Mutational analysis of a minibinder against a Comamonas peptide-binding protein

The target was a peptide-binding protein from Comamonas, possibly a single domain of it.

Target sequence: MGVLWKAVAVLGLALGAAQAQAEFVSIAGKSVNVRQGPSTQHDVSWELSKGYPMKVTQKRGNWLKVRDFEGELGWVYRPLTGKQAHHIVKAPKANMRTGPGTQYKKVASFEQYDLLKTLDKKNGWVKGQASNGKTGWISKKLLWGW

Starting minibinder sequence: MDERVKEFVANYATAEQLESIMSRKQGRPPSFIREMDDPEEKHRAYVALVEGSNSPSLSRALAEALDEEAQ

Computed backbone of the complex, before any changes:
């Protein structure tokens, strides 16, 4: 097995890992337990609010192992999650604008951990809806989610 | 987790401080702990939760709280 076969094996593993990282979910219940393992017999570590976005890293029956934007791991009950796309503000501050670019007027400001329902994406910008119903464009670099 | 942070959590932080540090805008510690009446029982429950955790963001928040106490 020369250097060529080792390169092929590495490429195969990289492709598999990329596909596993593609799936997002958001919390669908009002306040949902995040547990240390894939059953109700495992201790609850956190309760998360509706709309909180997370990546699925593992599945076991009706339980999803998830990771958030800060690297927090835990298990959530799959029926309490949904496919409604959301972003969370990861930066300390994020401006919302009338269009997808810094040339557009600022209409609102958000803080870290604010949640936005994802409405559209364009050229490194996300159109989001805040909890108060206000919509607009925020730079994708300031957000995490899908 | 840093040994200085472990000592802070076990010996100096109150249940109220731990609850505040663990609370986020979109997340909170478990309701069964938050609803405990006895402050010493609540503190022990939070210490157990922290010591059982592999949370980088929690470790960072606790370290920041310890640094603020030094100011």
């Amino acid at each position: 097995m020369g250097v060529l076969w080792k390169a092929v094996a590495v490429l195969g593993l990289a492709l598999g890992a990329a596909q596993a990282q593609a799936e997002f979910v958001s919390i669908a219940g009002k306040s949902v337990n995040v547990r240390q393992g894939p059953s109700t017999q495992h201790d609850v570590s956190w309760e998360l609010s509706k709309g909180y976005p997370m990546k699925v890293t593992q599945k076991r029956g009706n339980w999803l192992k998830v990771r958030d934007f800060e690297g927090e791991l835990g298990w959530v009950y799959r029926p309490l999650t949904g496919k409604q796309a959301h972003h969370i503000v990861k930066a300390p501050k994020a401006n919302m604008r009338t269009g997808p670019g810094t040339q557009y007027k600022k209409v609102a400001s958000f803080e870290q951990y604010d949640l936005l329902k994802t409405l559209d994406k364009k050229n490194g910008w996300v159109k989001g809806q805040a909890s108060n119903g206000k919509t607009g464009w925020i730079s994708k670099k300031l957000l995490w989610g899908w | 987790m840093d040994e200085r942070v472990k000592e802070f959590v076990a010996n100096y932080a109150t249940a109220e401080q731990l609850e505040s540090i663990m609370s986020r805008k979109q997340g909170r510690p478990p309701s069964f702990i938050r609803e405990m009446d006895d402050p010493e029982e609540k503190h022990r429950a939070y210490v157990a939760l922290v010591e059982g955790s592999n949370s980088p963001s929690l470790s960072r928040a606790l370290a920041e709280a310890l640094d603020e106490e030094a100011q």

All structures and binding outcomes described here came from a structure prediction model, and none was measured experimentally.

Q26N was favored by the calculation over the starting design. Gln26, in a binder loop, had formed hydrogen bonds with target Ser49 and the backbone of target Tyr113, while resting against Ser49, Tyr52, Tyr113 and Leu115. The shorter Asn26 gave up the packing with both tyrosines but stayed against Ser49 and Leu115, with hydrogen bonds to Ser49 and the Tyr113 backbone. Elsewhere, binder Ser53 and the backbone of binder Ser55 gained hydrogen bonds to target Glu72, and binder Arg24 lost its salt bridge to target Asp68. The shorter amide may have reached its partners with less flexibility. This variant became the current lead.

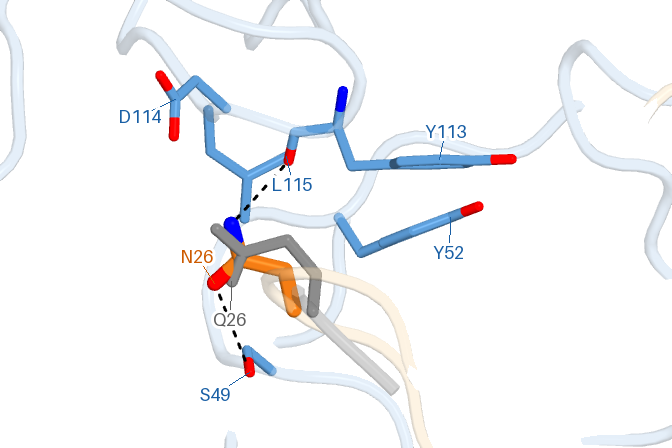
Q26N beside target Ser49, Tyr52, Tyr113, Asp114 and Leu115, with the old side chain in gray, the new one in orange and target residues in blue. Here and below, any dashes link polar atoms that lie close in one sampled model; the description keeps to bonds found in a majority of the models.

M22L made the design more likely to bind, by the model. Both Met22 and Leu22, in the binder's second helix, lay against Trp46 on a target strand, so the contacts alone did not explain the gain. Leucine is similarly hydrophobic but has fewer rotatable bonds, and its shape may have suited the indole ring better. The mutation was carried forward alongside Q26N.

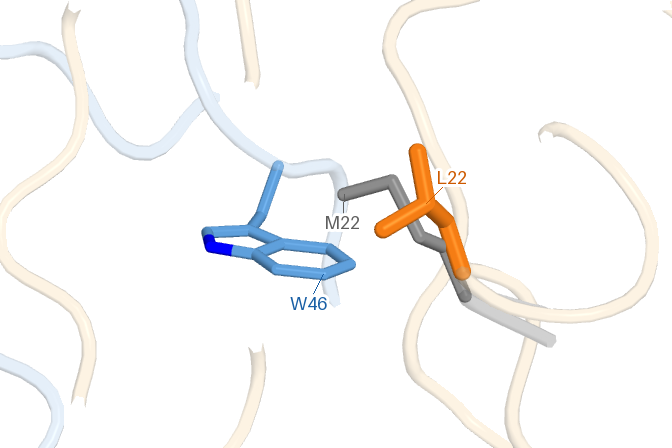
M22L next to target Trp46.

P30L was strongly disfavored by the calculation. Pro30, in the loop just before the binder's third helix, had sat against target Val44 and Ser45. With leucine there, the model could not place the binder reliably, so the new contacts were unknown. Proline restricts the backbone and is compact, and the loss of either property could have mattered. The current lead kept Pro30.

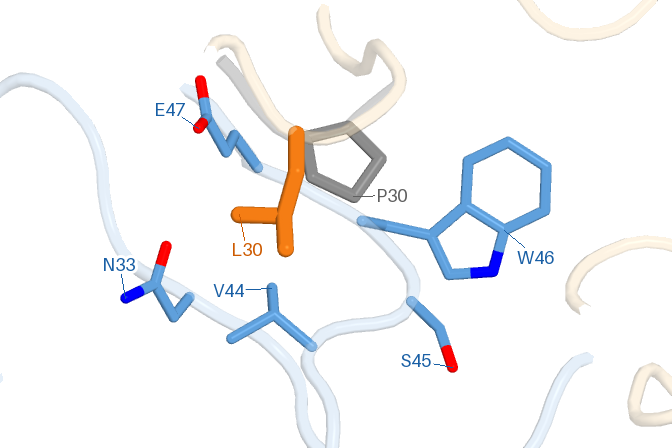
P30L with target Asn33, Val44, Ser45, Trp46 and Glu47.

N26G was expected to reduce affinity sharply and was not adopted. Gly26 preserved the main-chain hydrogen bond with target Ser49, but the side-chain hydrogen bonds to Ser49 and the Tyr113 backbone disappeared, along with the packing against Ser49 and Leu115. Backbone pairing was apparently insufficient on its own, and glycine may also have loosened the binder loop.

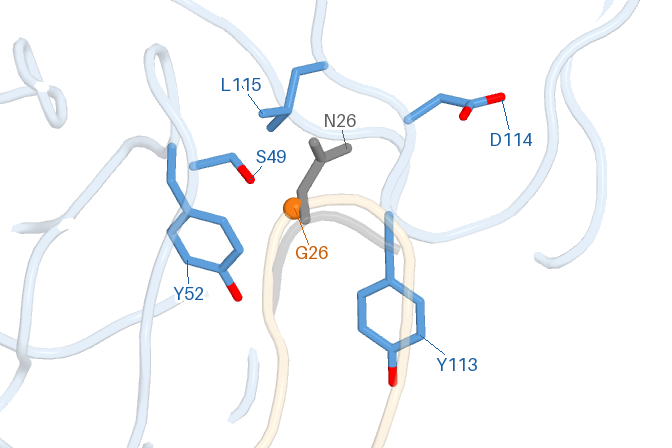
N26G among target Ser49, Tyr52, Tyr113, Asp114 and Leu115.

S57R left the predicted likelihood of binding about the same. Ser57, in the binder's fifth helix, had touched target Glu70 and Glu72 and formed hydrogen bonds with Glu72. Arg57 stayed against Glu70 and made salt bridges with both glutamates, and binder Arg24 regained its bridge to target Asp68. The complementary charge may have been offset by the cost of ordering a long side chain and stripping water from it. Ser57 remained in the current lead.

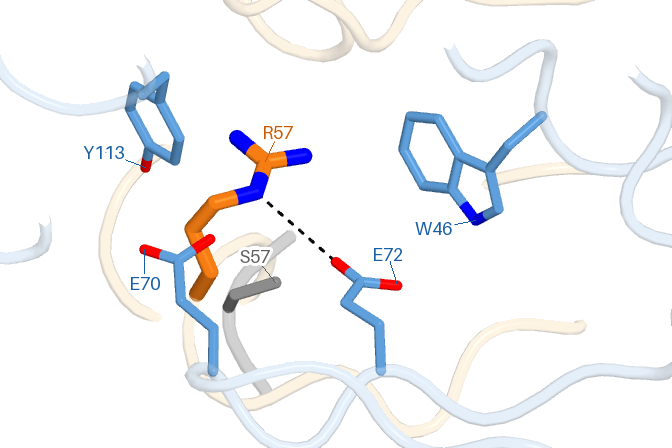
S57R near target Trp46, Glu70, Glu72 and Tyr113.

With P30E, the design was far less likely to bind, by the model, and the mutation was discarded. The contact of binder Pro30 with target Val44 and Ser45 gave way to a complex too uncertain to interpret. A carboxylate would be a poor partner for valine and might be repelled by target Glu47. Because uncharged leucine had also been disfavored, however, the loss of proline itself was the simpler explanation.

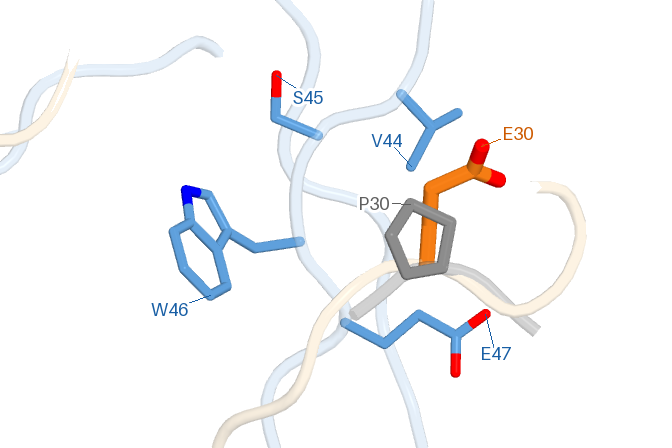
P30E alongside target Val44, Ser45, Trp46 and Glu47.

The calculation disfavored R34Q. Arg34, in the binder's third helix, had formed a salt bridge with Glu47 on a target strand, whereas the shorter, neutral Gln34 made no lasting contact with the target. Binder Ser55 came to rest against target Glu70, which did not compensate. The result suggested that arginine's charge and reach were useful here, and the current lead retained it.

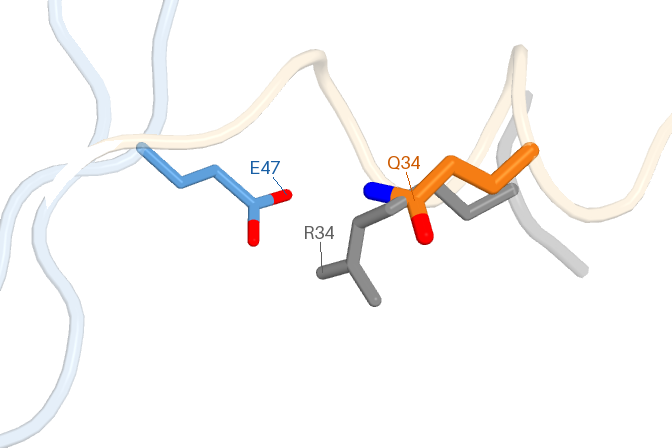
R34Q opposite target Glu47.

P30Y was expected to cause a large drop in affinity and was set aside. As with leucine and glutamate, no dependable binding arrangement emerged to replace the one in which binder Pro30 met target Val44 and Ser45. Aliphatic, acidic and aromatic replacements had thus fared alike. This pointed to a need for proline's constrained backbone or small size, although these variants could not distinguish the two.

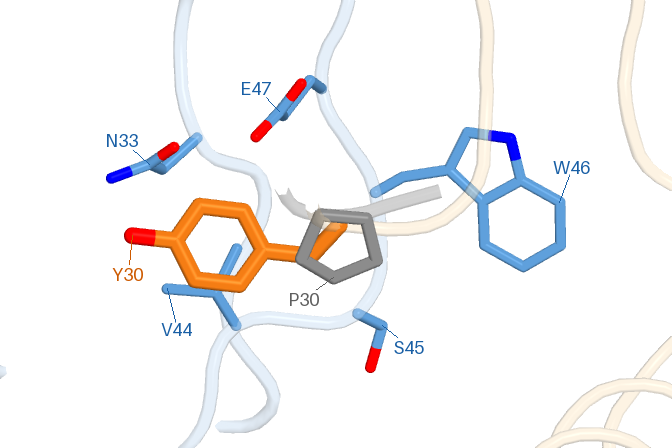
P30Y with target Asn33, Val44, Ser45, Trp46 and Glu47.

K25H made binding much less likely, by the model. From its binder loop, Lys25 had formed salt bridges with target Glu111 and Asp114 and leaned against target Tyr113. The position of the histidine variant on the target was uncertain, so its contacts could not be assigned. Histidine is shorter and mostly uncharged at neutral pH, and probably could not serve this acidic pair as lysine had. Lys25 was kept.

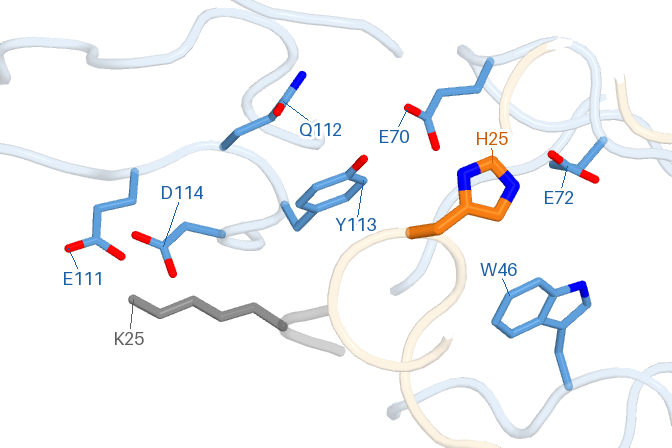
K25H, with the variant laid onto the earlier design's pose, near target Trp46, Glu70, Glu72 and Glu111 through Asp114.

S55A was expected to enhance affinity. Ser55, in the loop before the binder's fifth helix, had formed a hydrogen bond with target Glu72. Ala55 instead fitted against both Glu70 and Glu72. Glutamate has nonpolar carbons below its carboxylate, and a methyl group may have nestled against these more profitably than a hydroxyl competing with water for the charged end. The variant became the current lead, carrying Q26N and M22L with it.

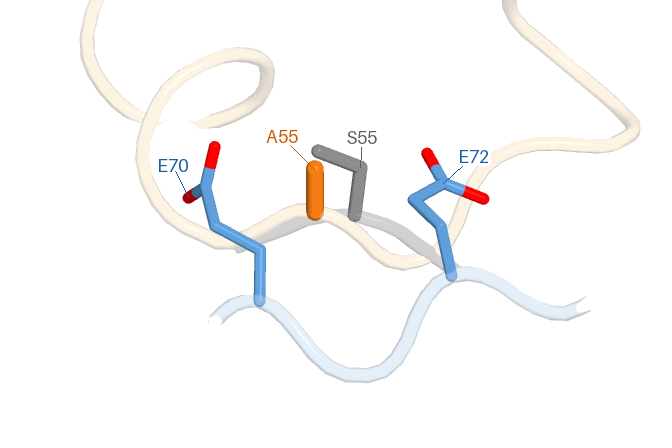
S55A beside target Glu70 and Glu72, with the old binder laid onto the new pose.

N54S was neither clearly favored nor clearly disfavored by the calculation. Asn54, in the same binder loop, had only grazed target Glu70 and Glu72. Ser54 formed a hydrogen bond to Glu72 through its backbone, an interaction that does not require a particular side chain. The side chain at this position therefore seemed to contribute little, and the current lead was unchanged.

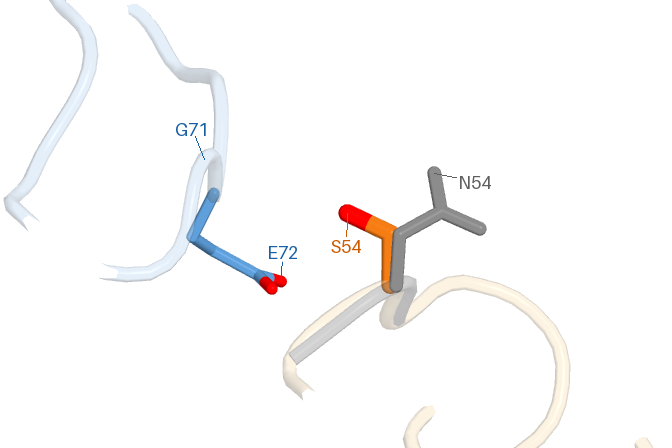
N54S near target Gly71 and Glu72.

For S53G, the model indicated a much lower likelihood of binding. Ser53, also in that binder loop, had formed a hydrogen bond with target Glu72, and Gly53 held no persistent contact. Binder Ala55 came away from target Glu70 and Glu72, and binder Pro56 from Glu70. New hydrogen bonds from binder Ser31 to target Glu47 and binder Ser57 to target Glu72, and a contact between binder Asn54 and target Gln36, did not make up the difference. Losing the hydroxyl and adding flexibility may together have displaced the loop. The mutation was dropped.

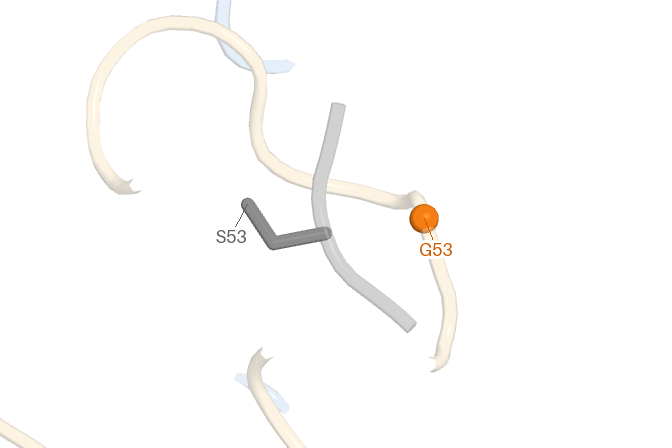
S53G, with the old binder laid onto the new pose and no target residue near enough to be drawn.

R24I was heavily disfavored by the calculation and was not carried forward. In the current lead, the loop residue Arg24 lay against target Tyr113, and Ile24 did too. The losses appeared elsewhere: binder Lys25 no longer rested on target Asp114, nor binder Ala55 on target Glu72, nor binder Pro56 on target Glu70. Arginine had bridged to target Asp68 and Glu70 in the starting design, so its charge may still have helped near this acidic surface. Alternatively, the β-branched isoleucine may have distorted the loop.

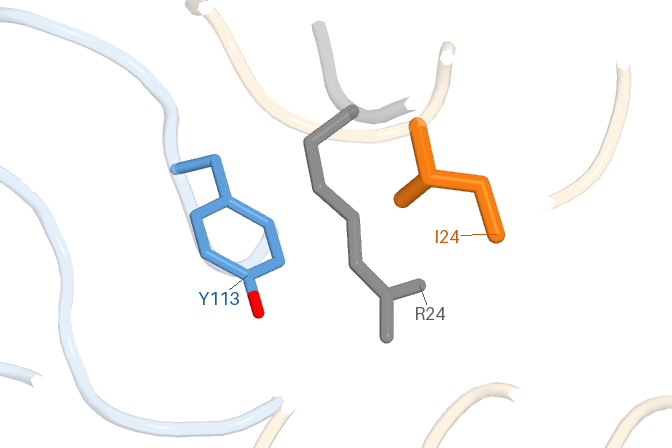
R24I against target Tyr113.

R34F was expected to lower affinity greatly. The salt bridge from binder Arg34 to target Glu47 was lost, and Phe34 found no stable partner on the target. Binder Ser31 gained a hydrogen bond to Glu47, but binder Leu22, Lys25 and Pro56 lost their packing against target Trp46, Asp114 and Glu70, respectively. Both replacements for Arg34 had removed its charge, and the larger penalty here may have reflected a bulky nonpolar ring that also unsettled the wider interface. Arg34 stayed in place.

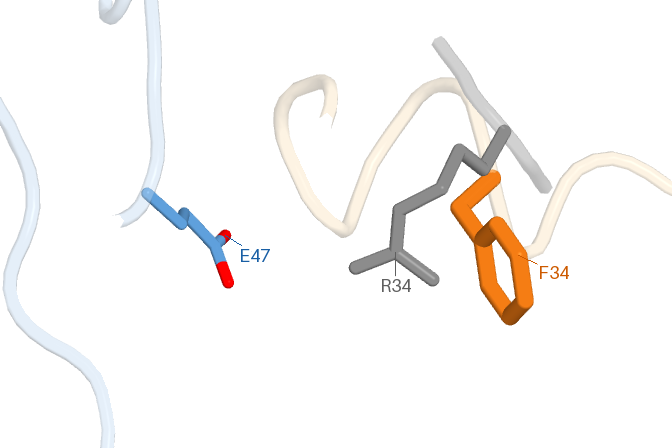
R34F opposite target Glu47.

The N26H variant was far less likely to bind, by the model, and did not replace the current lead. Like Asn26, binder His26 paired with the backbone of target Ser49 and lay against Ser49 and Leu115. It lacked the side-chain hydrogen bonds to Ser49 and the Tyr113 backbone. Glutamine and asparagine had both supplied these, whereas glycine and histidine had not, which suggested that the site needed a well-placed amide and that merely filling the space was insufficient.

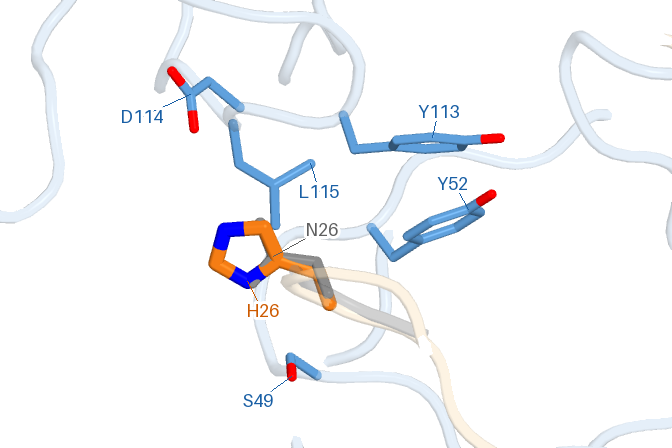
N26H among target Ser49, Tyr52, Tyr113, Asp114 and Leu115.

The calculation strongly disfavored L49E. Leu49, in the binder's fourth helix, had rested against target Ser45. Glu49 did the same, and binder Ser31 gained a hydrogen bond to target Glu47, so the contacts did not account for the decline. Replacing leucine with a charged side chain may have buried a carboxylate at the interface or weakened the binder's own hydrophobic packing. The mutation was rejected.

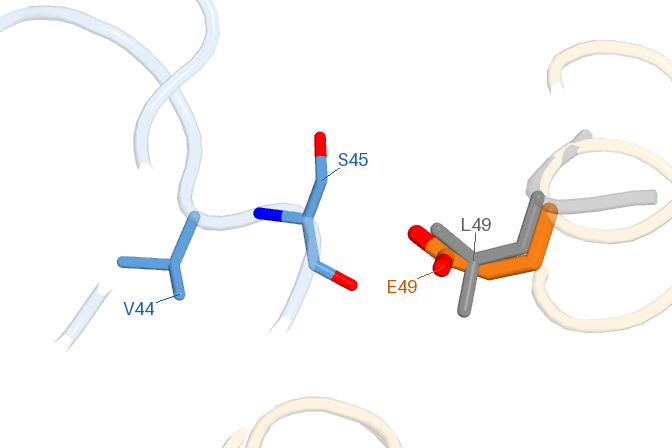
L49E beside target Val44 and Ser45.

L22I led to a steep fall in expected affinity, and the current lead kept leucine. Binder Leu22 had sat against target Trp46, but Ile22 made only marginal contact with it. Binder Leu49 came into contact with Trp46, and binder Lys25 lost its packing against target Asp114. Isoleucine branches closer to the backbone than leucine and is somewhat less suited to a helix. Since methionine and leucine had both reached the tryptophan, shape and reach appeared to matter beyond hydrophobicity.

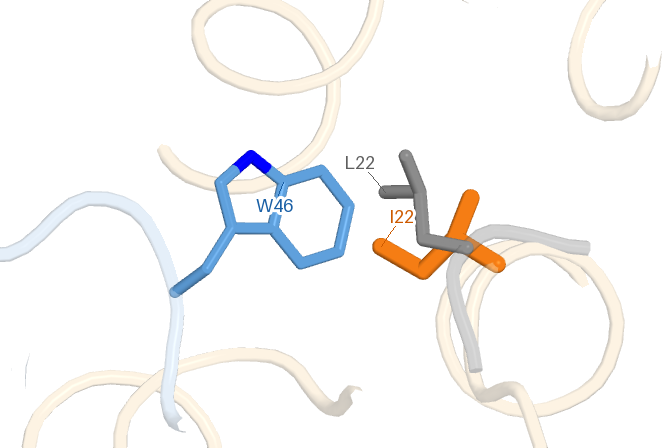
L22I next to target Trp46.

P56K made the design less likely to bind, by the model. Pro56, at the start of the binder's fifth helix, had lain against Glu70 in a target loop. Lys56 made no consistent contact despite the opposite charge nearby. The backbone of binder Ser57 also lost its hydrogen bond to Glu70, and binder Lys25 its packing against target Asp114. Proline often suits the first turn of a helix and may have held this one in position. It was retained.

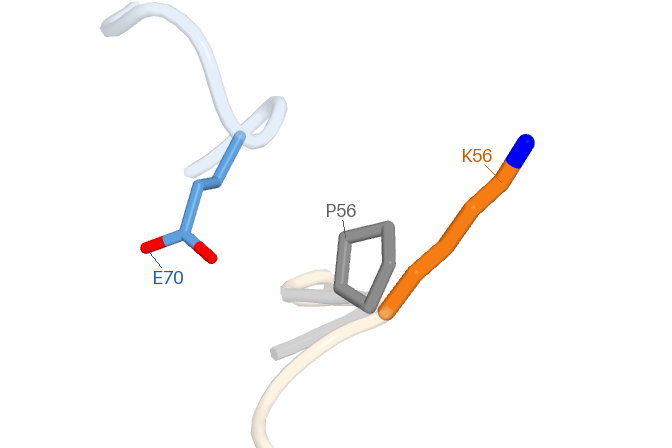
P56K near target Glu70.

L49N was disfavored by a wide margin in the calculation and was not kept. Binder Asn49 exchanged leucine's packing against target Ser45 for hydrogen bonds to the backbone of target Val44 and Ser45. Binder Ser31 gained a hydrogen bond to target Glu47, and binder Ser57 gained contacts with target Glu70 and Glu72. However, binder Leu22 left target Trp46, binder Ser53 lost its hydrogen bond to Glu72, and binder Ala55 left Glu70. Together with L49E, this suggested that the position needed a hydrophobic side chain, for which new hydrogen bonds were no substitute.

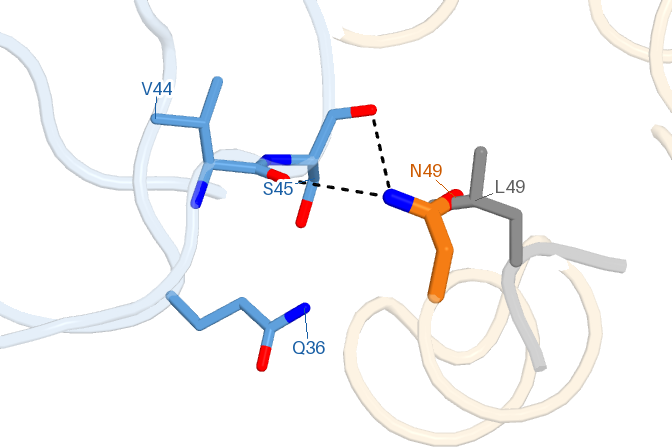
L49N with target Gln36, Val44 and Ser45.

The best design overall was M22L+Q26N+S55A. By the model, it was far more likely to bind than the starting design, and its interface was predicted with confidence.

Final sequence: MDERVKEFVANYATAEQLESILSRKNGRPPSFIREMDDPEEKHRAYVALVEGSNAPSLSRALAEALDEEAQ

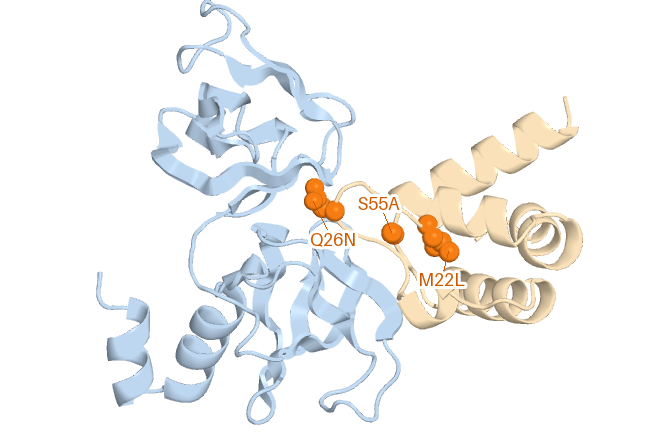
The whole final complex, with the target in pale blue, the binder in pale orange and the side chains that differ from the start as orange spheres.

Along the target strand from Val44 to Ser49, the predictions favored backbone pairing flanked by closely fitted side chains. Binder Asn26 and Arg28 paired with the main chain of target Ser49 and Glu47, respectively. Position 26 called for an amide, preferably asparagine, able to bond to Ser49 and the Tyr113 backbone. Leucine was preferred at binder position 22 against target Trp46, proline at 30 against Val44 and Ser45, and leucine at 49 against Ser45. Binder Arg28, Ser31 and Phe32 also contacted this strand but were not varied.

Around the target's acidic residues, the predictions favored long basic side chains at particular sites: binder Lys25 for target Glu111 and Asp114, Arg34 for Glu47, and Arg24 beside Tyr113. Target Glu70 and Glu72 were instead well served by small residues, with binder Ser53 supplying a hydrogen bond and Ala55 and Pro56 supplying close packing. Binder positions 54 and 57 tolerated the replacements tried, but added positive charge brought no predicted benefit at 57 and a penalty at 56.

The calculations argued against replacing either interface proline, removing the basic side chains, or introducing glycine at binder positions 26 or 53. They also disfavored histidine at 26, isoleucine at 22 and polar residues at 49. The favored mutations were all modest changes that refined an existing contact, whereas a new hydrogen bond or salt bridge did not by itself ensure higher predicted affinity.